Designing a nanobody against a DUF4138 domain-containing protein

The target is a DUF4138 domain-containing protein from Bacteroidota.

Target sequence: MKNLLLVLCLGIAWSGFTTSQAVSFTLRNESLVAIPLEIPGVMKPNLSPMSNSGVSLEVGQKIFFRHQSKKYLLLEVSKNLEGEKILVNQLIKARKKELGL

Starting nanobody, numbered sequentially along its chain: QVQLQESGGGLVQAGGSLRLSCTVSGRTGAINVLGWFRQAAGKGREFVAAMLPLLGITYHTDSVKGRFTISKDSAKNTMYLQMNSLKPEDTAVYYCAHLRRLDGVRRPESYDNWGQGTQVTVSS

This is the structural model for those sequences.
């Protein structure tokens, strides 16, 4: 009984020590217009025309864009974004096509 | 610079299943499409399925919808094509391919890199 309870407490404590991983990557705007984005609980970046913007975000954080005042998911941060350059204008185009926008 | 290797082909009876694997090596870049094509004897390469892994977008040709599923294991750099309810007309050499752009996802001439292919034979 006590040993089983101790194992459960250690298991819970072990899970509580899991750290979030920050992922560093670049958001690139290859268009001539600013691209406003939303990262809930973090920031609302406005990507300048023809710019590179470095970000460091946690795995599982979501990036949204707006189309006709509605929010849509652009991408969810994952470990495989580390060191990548994300062409935001192209990904927005692909996401709109998928969504029928 | 991107290299692709298919495996998992073989002989299977109609109604059976196979899972093809495509191991990807080299730097694919930020915008990538990974595709599956097939070539039956005496025919050109035709589109089967593709994915844009970073967005989780998938594409399928109509004749395989509901039977074939494309997926990826990012930890192993491996794309899969699960093929269920196989038919004799699915018999072909299956190729995986890589495209750095979003245009021409369904066109074989748009793709930059190709694997060597794996034979799938479906007997009746």
């Amino acid at each position: 009984m006590k040993n089983l309870l101790l194992v459960l407490c250690l298991g819970i404590a072990w899970s509580g020590f899991t750290t979030s991983q920050a992922v560093s990557f670049t958001l690139r705007n290859e268009s001539l217009v600013a691209i406003p984005l939303e990262i809930p609980g973090v920031m609302k970046p406005n990507l300048s025309p023809m710019s590179n913007s470095g970000v460091s975000l946690e795995v599982g954080q979501k990036i949204f864009f707006r189309h006709q005042s509605k929010k849509y998911l652009l991408l969810e941060v994952s470990k495989n974004l580390e060191g990548e350059k994300i062409l935001v204008n192209q990904l927005i185009k692909a996401r709109k096509k998928e969504l029928g926008l | 610079q991107v290299q692709l290797q298919e495996s998992g082909g073989g002989l299977v009876q109609a109604g059976g299943s196979l899972r093809l694997s495509c191991t990807v090596s080299g730097r694919t870049g930020a915008i990538n499409v990974l595709g599956w094509f097939r070539q039956a004897a005496g025919k050109g390469r035709e589109f089967v399925a593709a994915m844009l892994p970073l967005l989780g977008i998938t594409y399928h040709t109509d004749s395989v919808k509901g039977r074939f599923t494309i997926s990826k294991d990012s930890a192993k750099n491996t794309m899969y094509l699960q093929m269920n309810s196989l038919k004799p007309e699915d018999t072909a050499v299956y190729y995986c391919a890589h495209l750095r752009r979003l245009d021409g996802v369904r066109r074989p001439e748009s793709y930059d890199n190709w694997g060597q292919g794996t034979q799938v034979t479906v007997s009746s």

All structures and changes in binding described here come from computation, and none has been checked by measurement.

Step 1. Would the variant with L55E and I57E, both in the binder's CDR2 loop, bind more weakly or more strongly than the starting design, our first reference?

Prediction: More weakly, most likely. Both swaps replace a hydrophobic side chain with a negatively charged one. Neither design settles into a reliable position on the target, so contacts cannot explain the loss. The reference stays.

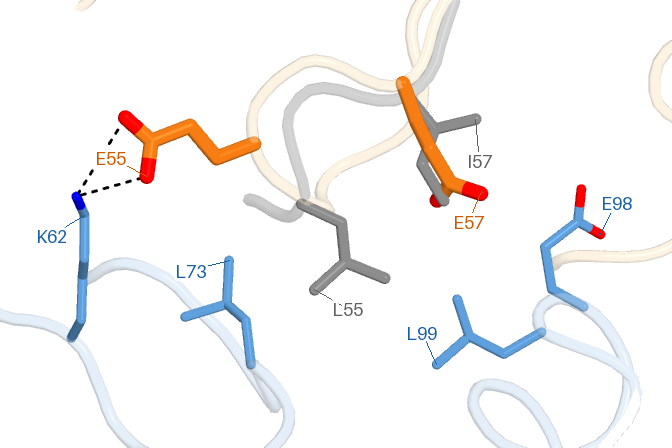
L55E and I57E near target K62, L73, E98 and L99, with the old binder overlaid on the new pose; old side chains are gray, new ones orange and target residues blue. Here and below, any dashes link polar atoms that lie close in one sampled model; the text counts only contacts that most of the models share.

Step 2. Will the target be bound less tightly after L54M in CDR2?

Prediction: Yes, less tightly. Methionine keeps the position hydrophobic but is longer and more flexible than leucine. The binder's placement is again uncertain before and after, leaving the cause open. Binder L54 is kept.

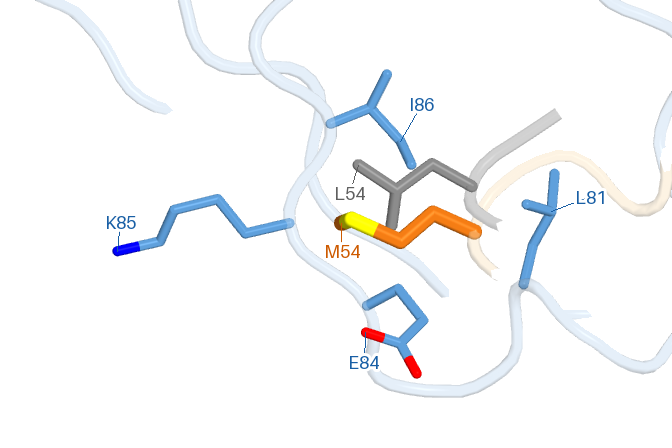
L54M near target L81, E84, K85 and I86, with the old binder overlaid on the new pose.

Step 3. Is L99K, in CDR3, expected to increase the binder's affinity?

Prediction: Yes, an increase is expected. The binder now takes up a credible position on the target, yet its new K99 makes no lasting contact there. The lysine may act indirectly, perhaps through the shape of the loop, but the contacts do not say. This variant becomes the reference.

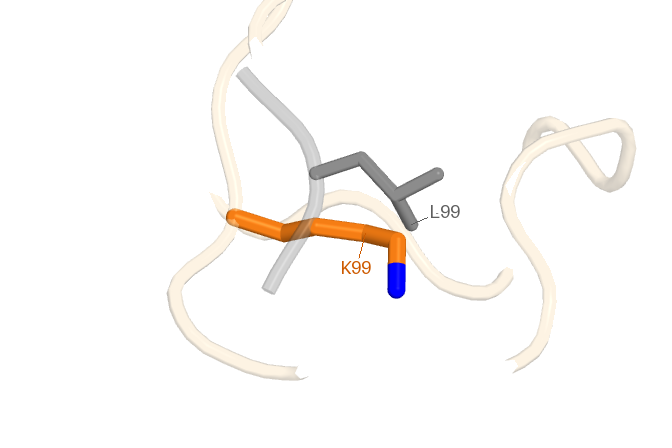
L99K on the binder, with no target residue near enough to be drawn.

Step 4. How does I57W in CDR2 stack up against the reference on binding?

Prediction: Far behind it. In the reference, binder I57 rests against A94 and E98 on a target helix. With tryptophan there, the binder can no longer be placed reliably. The large, rigid ring is probably too much for a spot that accommodates isoleucine, and the swap is dropped.

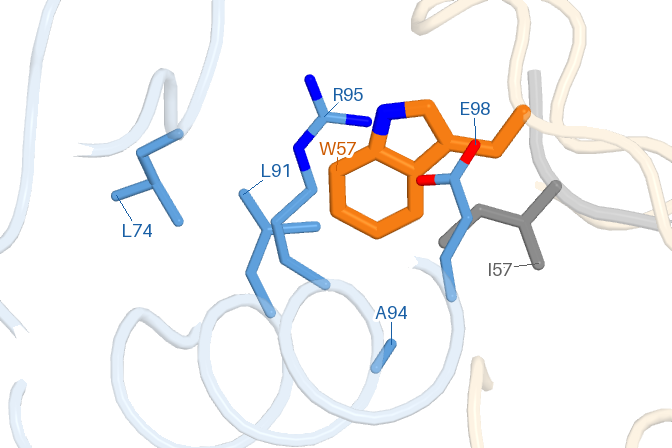
I57W beside target L74, L91, A94, R95 and E98.

Step 5. Is the variant with I31Q in CDR1 and L102I in CDR3 better than the reference at binding, worse, or the same?

Prediction: Much better. Binder I31 lay against target I86 alone. Q31 keeps that contact, extends to target L87 and L91, and forms hydrogen bonds with Q90 and the backbone of L87. Glutamine suits such a mixed surface, since its carbon stem can lie along hydrophobic groups while its amide reaches polar ones.

Binder residue 102 sits against target Q90 and L91 both before and after. The new contacts point toward Q31, though this step cannot separate the two swaps. Both enter the reference.

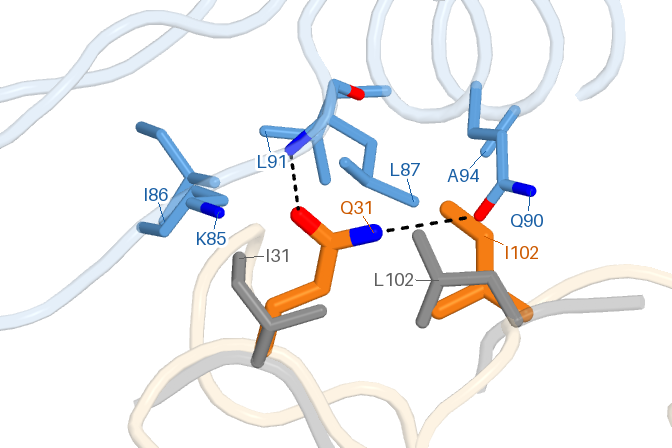
I31Q and L102I among target K85, I86, L87, Q90, L91 and A94.

Step 6. Would G56D in CDR2, together with I102L in CDR3, make binding weaker or stronger?

Prediction: Stronger, most likely. Binder position 56 has no persistent target contact as either glycine or aspartate. The restored leucine at 102 still lies against target Q90 and L91, and its backbone now forms a hydrogen bond with Q90. Leucine branches farther from the backbone than isoleucine, which may let the loop sit more comfortably, but D56 could also contribute indirectly. The reference now carries I31Q, G56D and L99K.

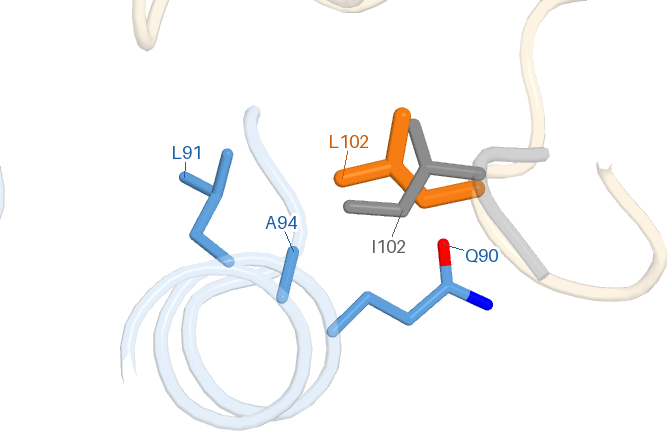
I102L beside target Q90, L91 and A94.

Step 7. Does the binder hold the target less tightly after I57V in CDR2?

Prediction: Yes, less tightly. Binder I57 spans target A94 and E98, whereas valine, one carbon smaller, touches only E98. Taken with the tryptophan result, this suggests a position that needs enough hydrophobic reach without much extra bulk. I57 stays.

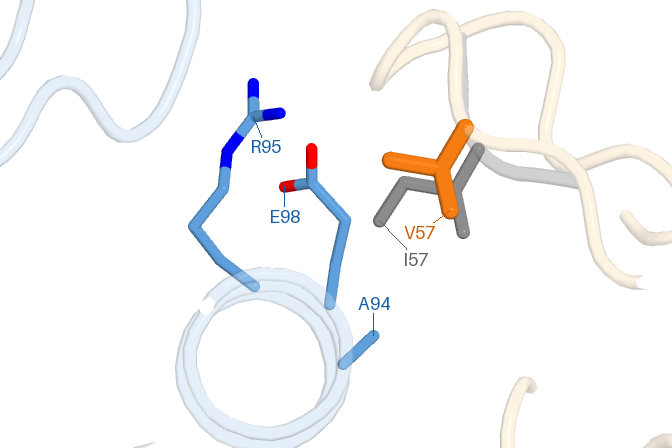
I57V beside target A94, R95 and E98.

Step 8. Should we expect higher affinity from L102E and D103Q in CDR3?

Prediction: No; a decrease is expected. Binder E102 still touches target Q90 and gains a hydrogen bond to the backbone of L91, but it loses leucine's packing against L91 and the backbone bond to Q90. Binder residue 103 only grazes Q90 in either form.

Elsewhere, binder L55 gains target L75 and binder R101 gains L87, while binder A30 loses N80 and its bond to E84, and Q31 loses I86. A charge may be a poor substitute for hydrophobic cover over target L91. Neither swap is kept.

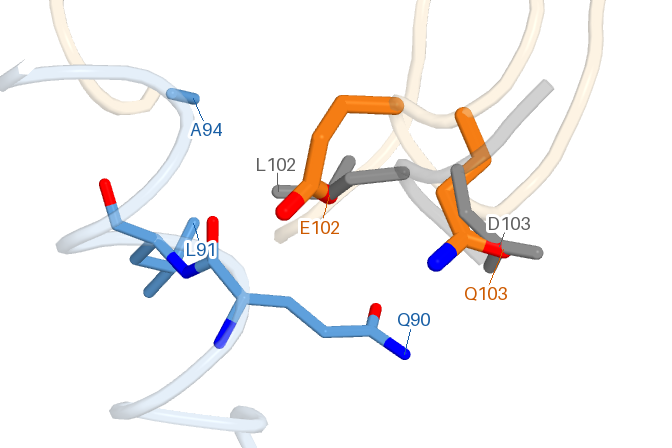
L102E and D103Q near target Q90, L91 and A94.

Step 9. Where does the variant with G29R in CDR1 and L55Y in CDR2 stand against the reference on binding?

Prediction: Far behind it. Binder G29 brushed target E84, and arginine finds no stable partner despite its opposite charge. Binder L55 lay against target L91 and R95. Tyrosine keeps L91 and a backbone hydrogen bond to R95, but its ring meets L75 and I86 in place of R95.

Binder Q31 loses its packing on target L87 and L91 and its bond to Q90. New hydrogen bonds, from binder Q31 and Y59 to the target backbone at K85 and A94 respectively, apparently do not compensate. Either swap could be responsible, and both are discarded.

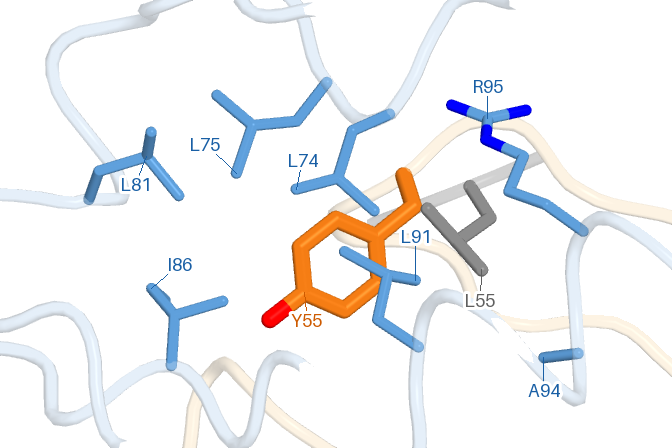
L55Y among target L74, L75, L81, I86, L91, A94 and R95.

Step 10. Is binding better, worse or the same with L52W and L55F in CDR2?

Prediction: Much worse. Binder L52 only skimmed target A94, while tryptophan presses against Q90, L91 and A94. Binder F55 reaches target L75, L81, I86 and L91 but gives up R95, including the backbone bond.

The binder shifts, A30 loses its bond to target E84, and Q31 trades its hold on L87 and Q90 for a bond to the K85 backbone. The rings seem to gain hydrophobic contact at the cost of displacing CDR1. The reference is unchanged.

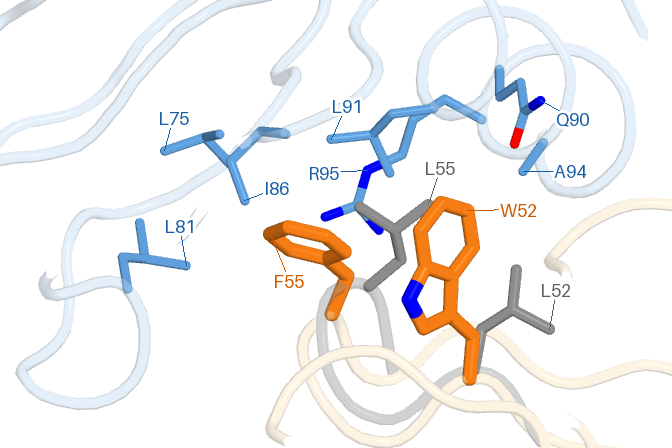
L52W and L55F among target L75, L81, I86, Q90, L91, A94 and R95.

Step 11. Would A30W in CDR1 with R100N in CDR3 bind more weakly than the reference, or more strongly?

Prediction: Far more weakly, most likely. Binder A30 nestles against target N80, L81 and E84, with a hydrogen bond from its backbone to E84. Tryptophan holds none of these, and neighboring Q31 loses target I86, Q90 and L91. Binder R100 had no regular partner, and asparagine only just reaches target Q90. Crowding at position 30 is a plausible cause, though it is not tested alone here. Both swaps are set aside.

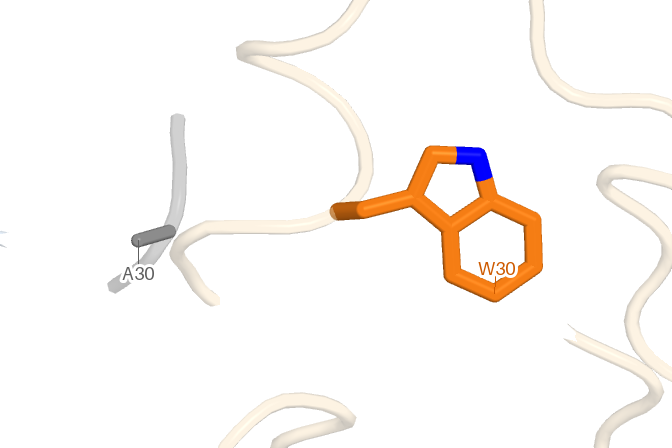
A30W with the old binder overlaid on the new pose and no target residue near enough to be drawn.

Step 12. Will the grip on the target loosen after A30S and Q31I in CDR1?

Prediction: Yes, greatly. Binder A30 and Q31 together engaged the target from N80 to L91, and without them no dependable pose emerges. Serine adds a hydroxyl to a snug site, while isoleucine removes the amide that bonded to target Q90 and the L87 backbone. Either change could unseat the loop, and neither is carried forward.

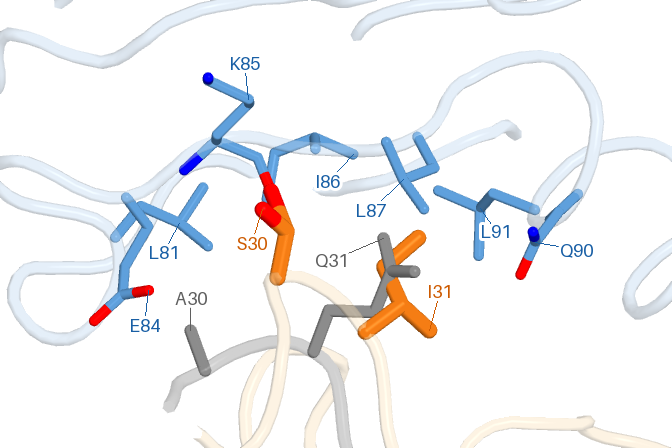
A30S and Q31I near target L81, E84, K85, I86, L87, Q90 and L91.

Step 13. Are R101S and L102M in CDR3 expected to raise affinity?

Prediction: No; a decrease is expected. Binder R101 forms a salt bridge with target E30, which short, uncharged serine cannot replace. Binder M102 stays against target Q90 but loses the backbone bond to it, along with the contact with L91. Both losses may matter, and the reference stands.

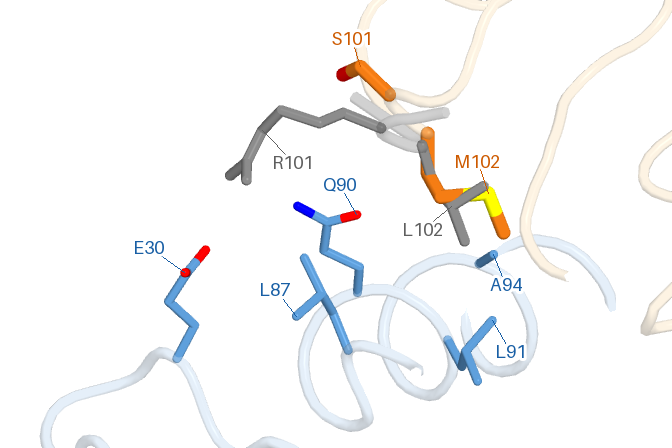
R101S and L102M near target E30, L87, Q90, L91 and A94.

Step 14. How does Q31L in CDR1 compare with the reference on binding?

Prediction: It falls far behind. Leucine at binder position 31 still touches target L87 and L91, but it loses I86 and has no side-chain group that can bond to Q90 or the L87 backbone. Because this swap comes alone, it shows the value of glutamine directly, and the amide's hydrogen bonds are the likely reason. Q31 stays.

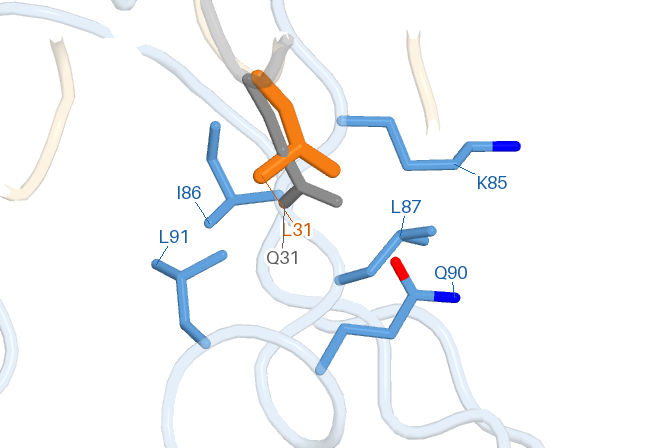
Q31L beside target K85, I86, L87, Q90 and L91.

Step 15. Does A30I in CDR1 leave binding better, worse or the same?

Prediction: Worse. Isoleucine keeps target N80 and E84 but loses alanine's contact with L81 and the backbone bond to E84. The effect spreads, as binder Q31, L54 and I57 part from target I86, L81 and A94 respectively. The larger, branched side chain probably props the binder away from the surface. Alanine is retained.

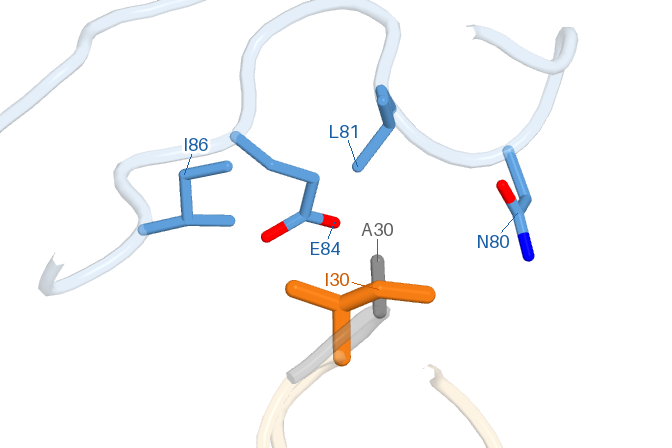
A30I beside target N80, L81, E84 and I86.

Step 16. Would A30S on its own weaken binding or strengthen it?

Prediction: Weaken it greatly, most likely. Binder S30 forms a hydrogen bond with target E84, but alanine's close fit against N80, L81 and E84 is gone. The binder moves, with L54 leaving target L91 for N80 and E84, and Q31 losing Q90 and L91. Serine is scarcely larger than alanine, so polarity appears to matter here as well as size. The swap is not kept.

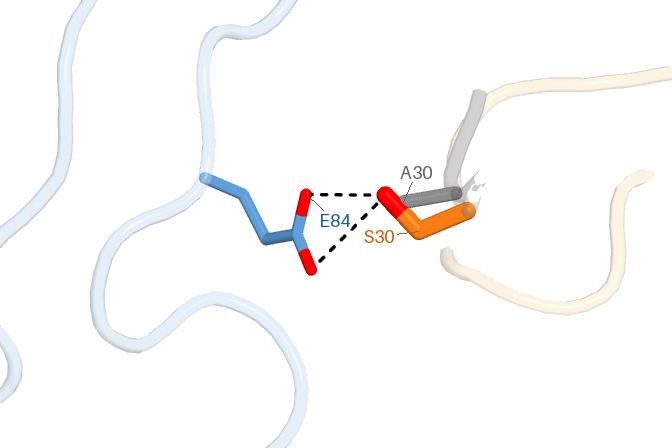
A30S near target E84, with the old binder overlaid on the new pose.

Step 17. Will the target be held less tightly after L54P in CDR2?

Prediction: Yes, far less tightly. Binder L54 fits against the hydrophobic target residues L81 and L91, and with proline the binder's position becomes uncertain. Proline has less reach and constrains the backbone, so it may both remove that packing and distort the loop. L54 remains.

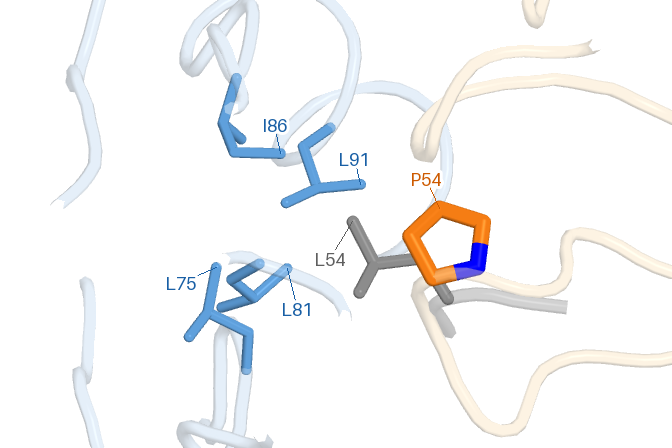
L54P near target L75, L81, I86 and L91.

Step 18. Is an increase in affinity expected from G29D and A30N in CDR1?

Prediction: No; a large decrease is expected. Binder D29 loses glycine's light touch on target E84, whose negative charge it shares. Binder N30 touches and hydrogen bonds to E84 but abandons target N80 and L81. The binder shifts, and Q31 turns to the target's K85 backbone, giving up Q90 and its packing on L87 and L91. This resembles the serine result, though D29 may share the blame. Both swaps are dropped.

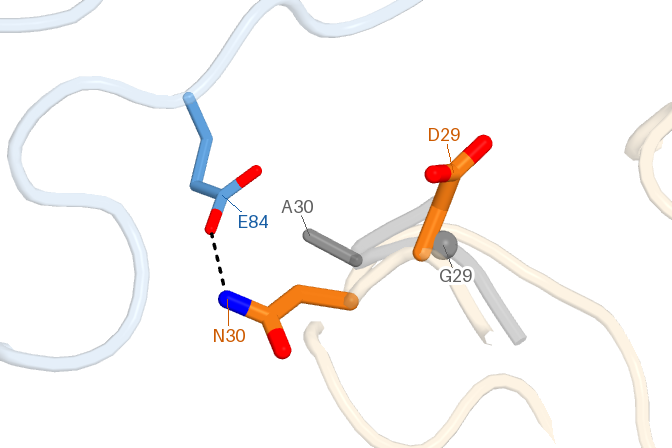
G29D and A30N near target E84, with the old binder overlaid on the new pose.

The best design overall is the reference from step 6, carrying I31Q, G56D and L99K. It is predicted to bind far better than the starting design, with a confidently modelled interface.

Final sequence: QVQLQESGGGLVQAGGSLRLSCTVSGRTGAQNVLGWFRQAAGKGREFVAAMLPLLDITYHTDSVKGRFTISKDSAKNTMYLQMNSLKPEDTAVYYCAHKRRLDGVRRPESYDNWGQGTQVTVSS

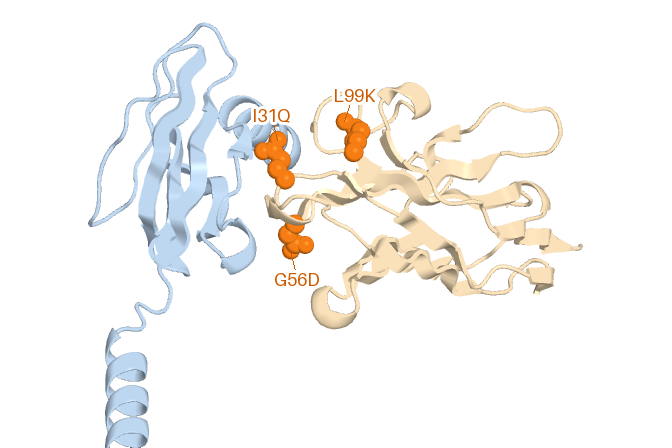
The final complex, with the target pale blue, the binder pale orange and the side chains that differ from the start as orange spheres.

The predictions favor a binder that covers the hydrophobic patch around target L81, I86, L87 and L91 while bonding to the polar groups at its edges. In CDR1, they favor small, nonpolar alanine at 30, with its backbone bonded to target E84, and glutamine at 31 to reach target Q90 and the L87 backbone.

In CDR2, they favor medium-sized aliphatic side chains: L54 against target L81 and L91, L55 against L91 and R95, and I57 across A94 and E98. In CDR3, they favor positively charged R101 opposite target E30, and L102 against Q90 and L91. Binder K99 helps without a lasting target contact, while the contribution of D56 is unresolved. Binder R106 lies near the like-charged target K97, a pairing no step tests.

The predictions argue against a larger or polar residue at binder position 30, a purely hydrophobic one at 31, proline or methionine at 54, and valine or tryptophan at 57. Aromatic rings at 52 and 55, and glutamate or methionine at 102, also fare poorly, though only paired swaps test them. Added contacts are not enough when they come at the expense of those made by binder A30 and Q31.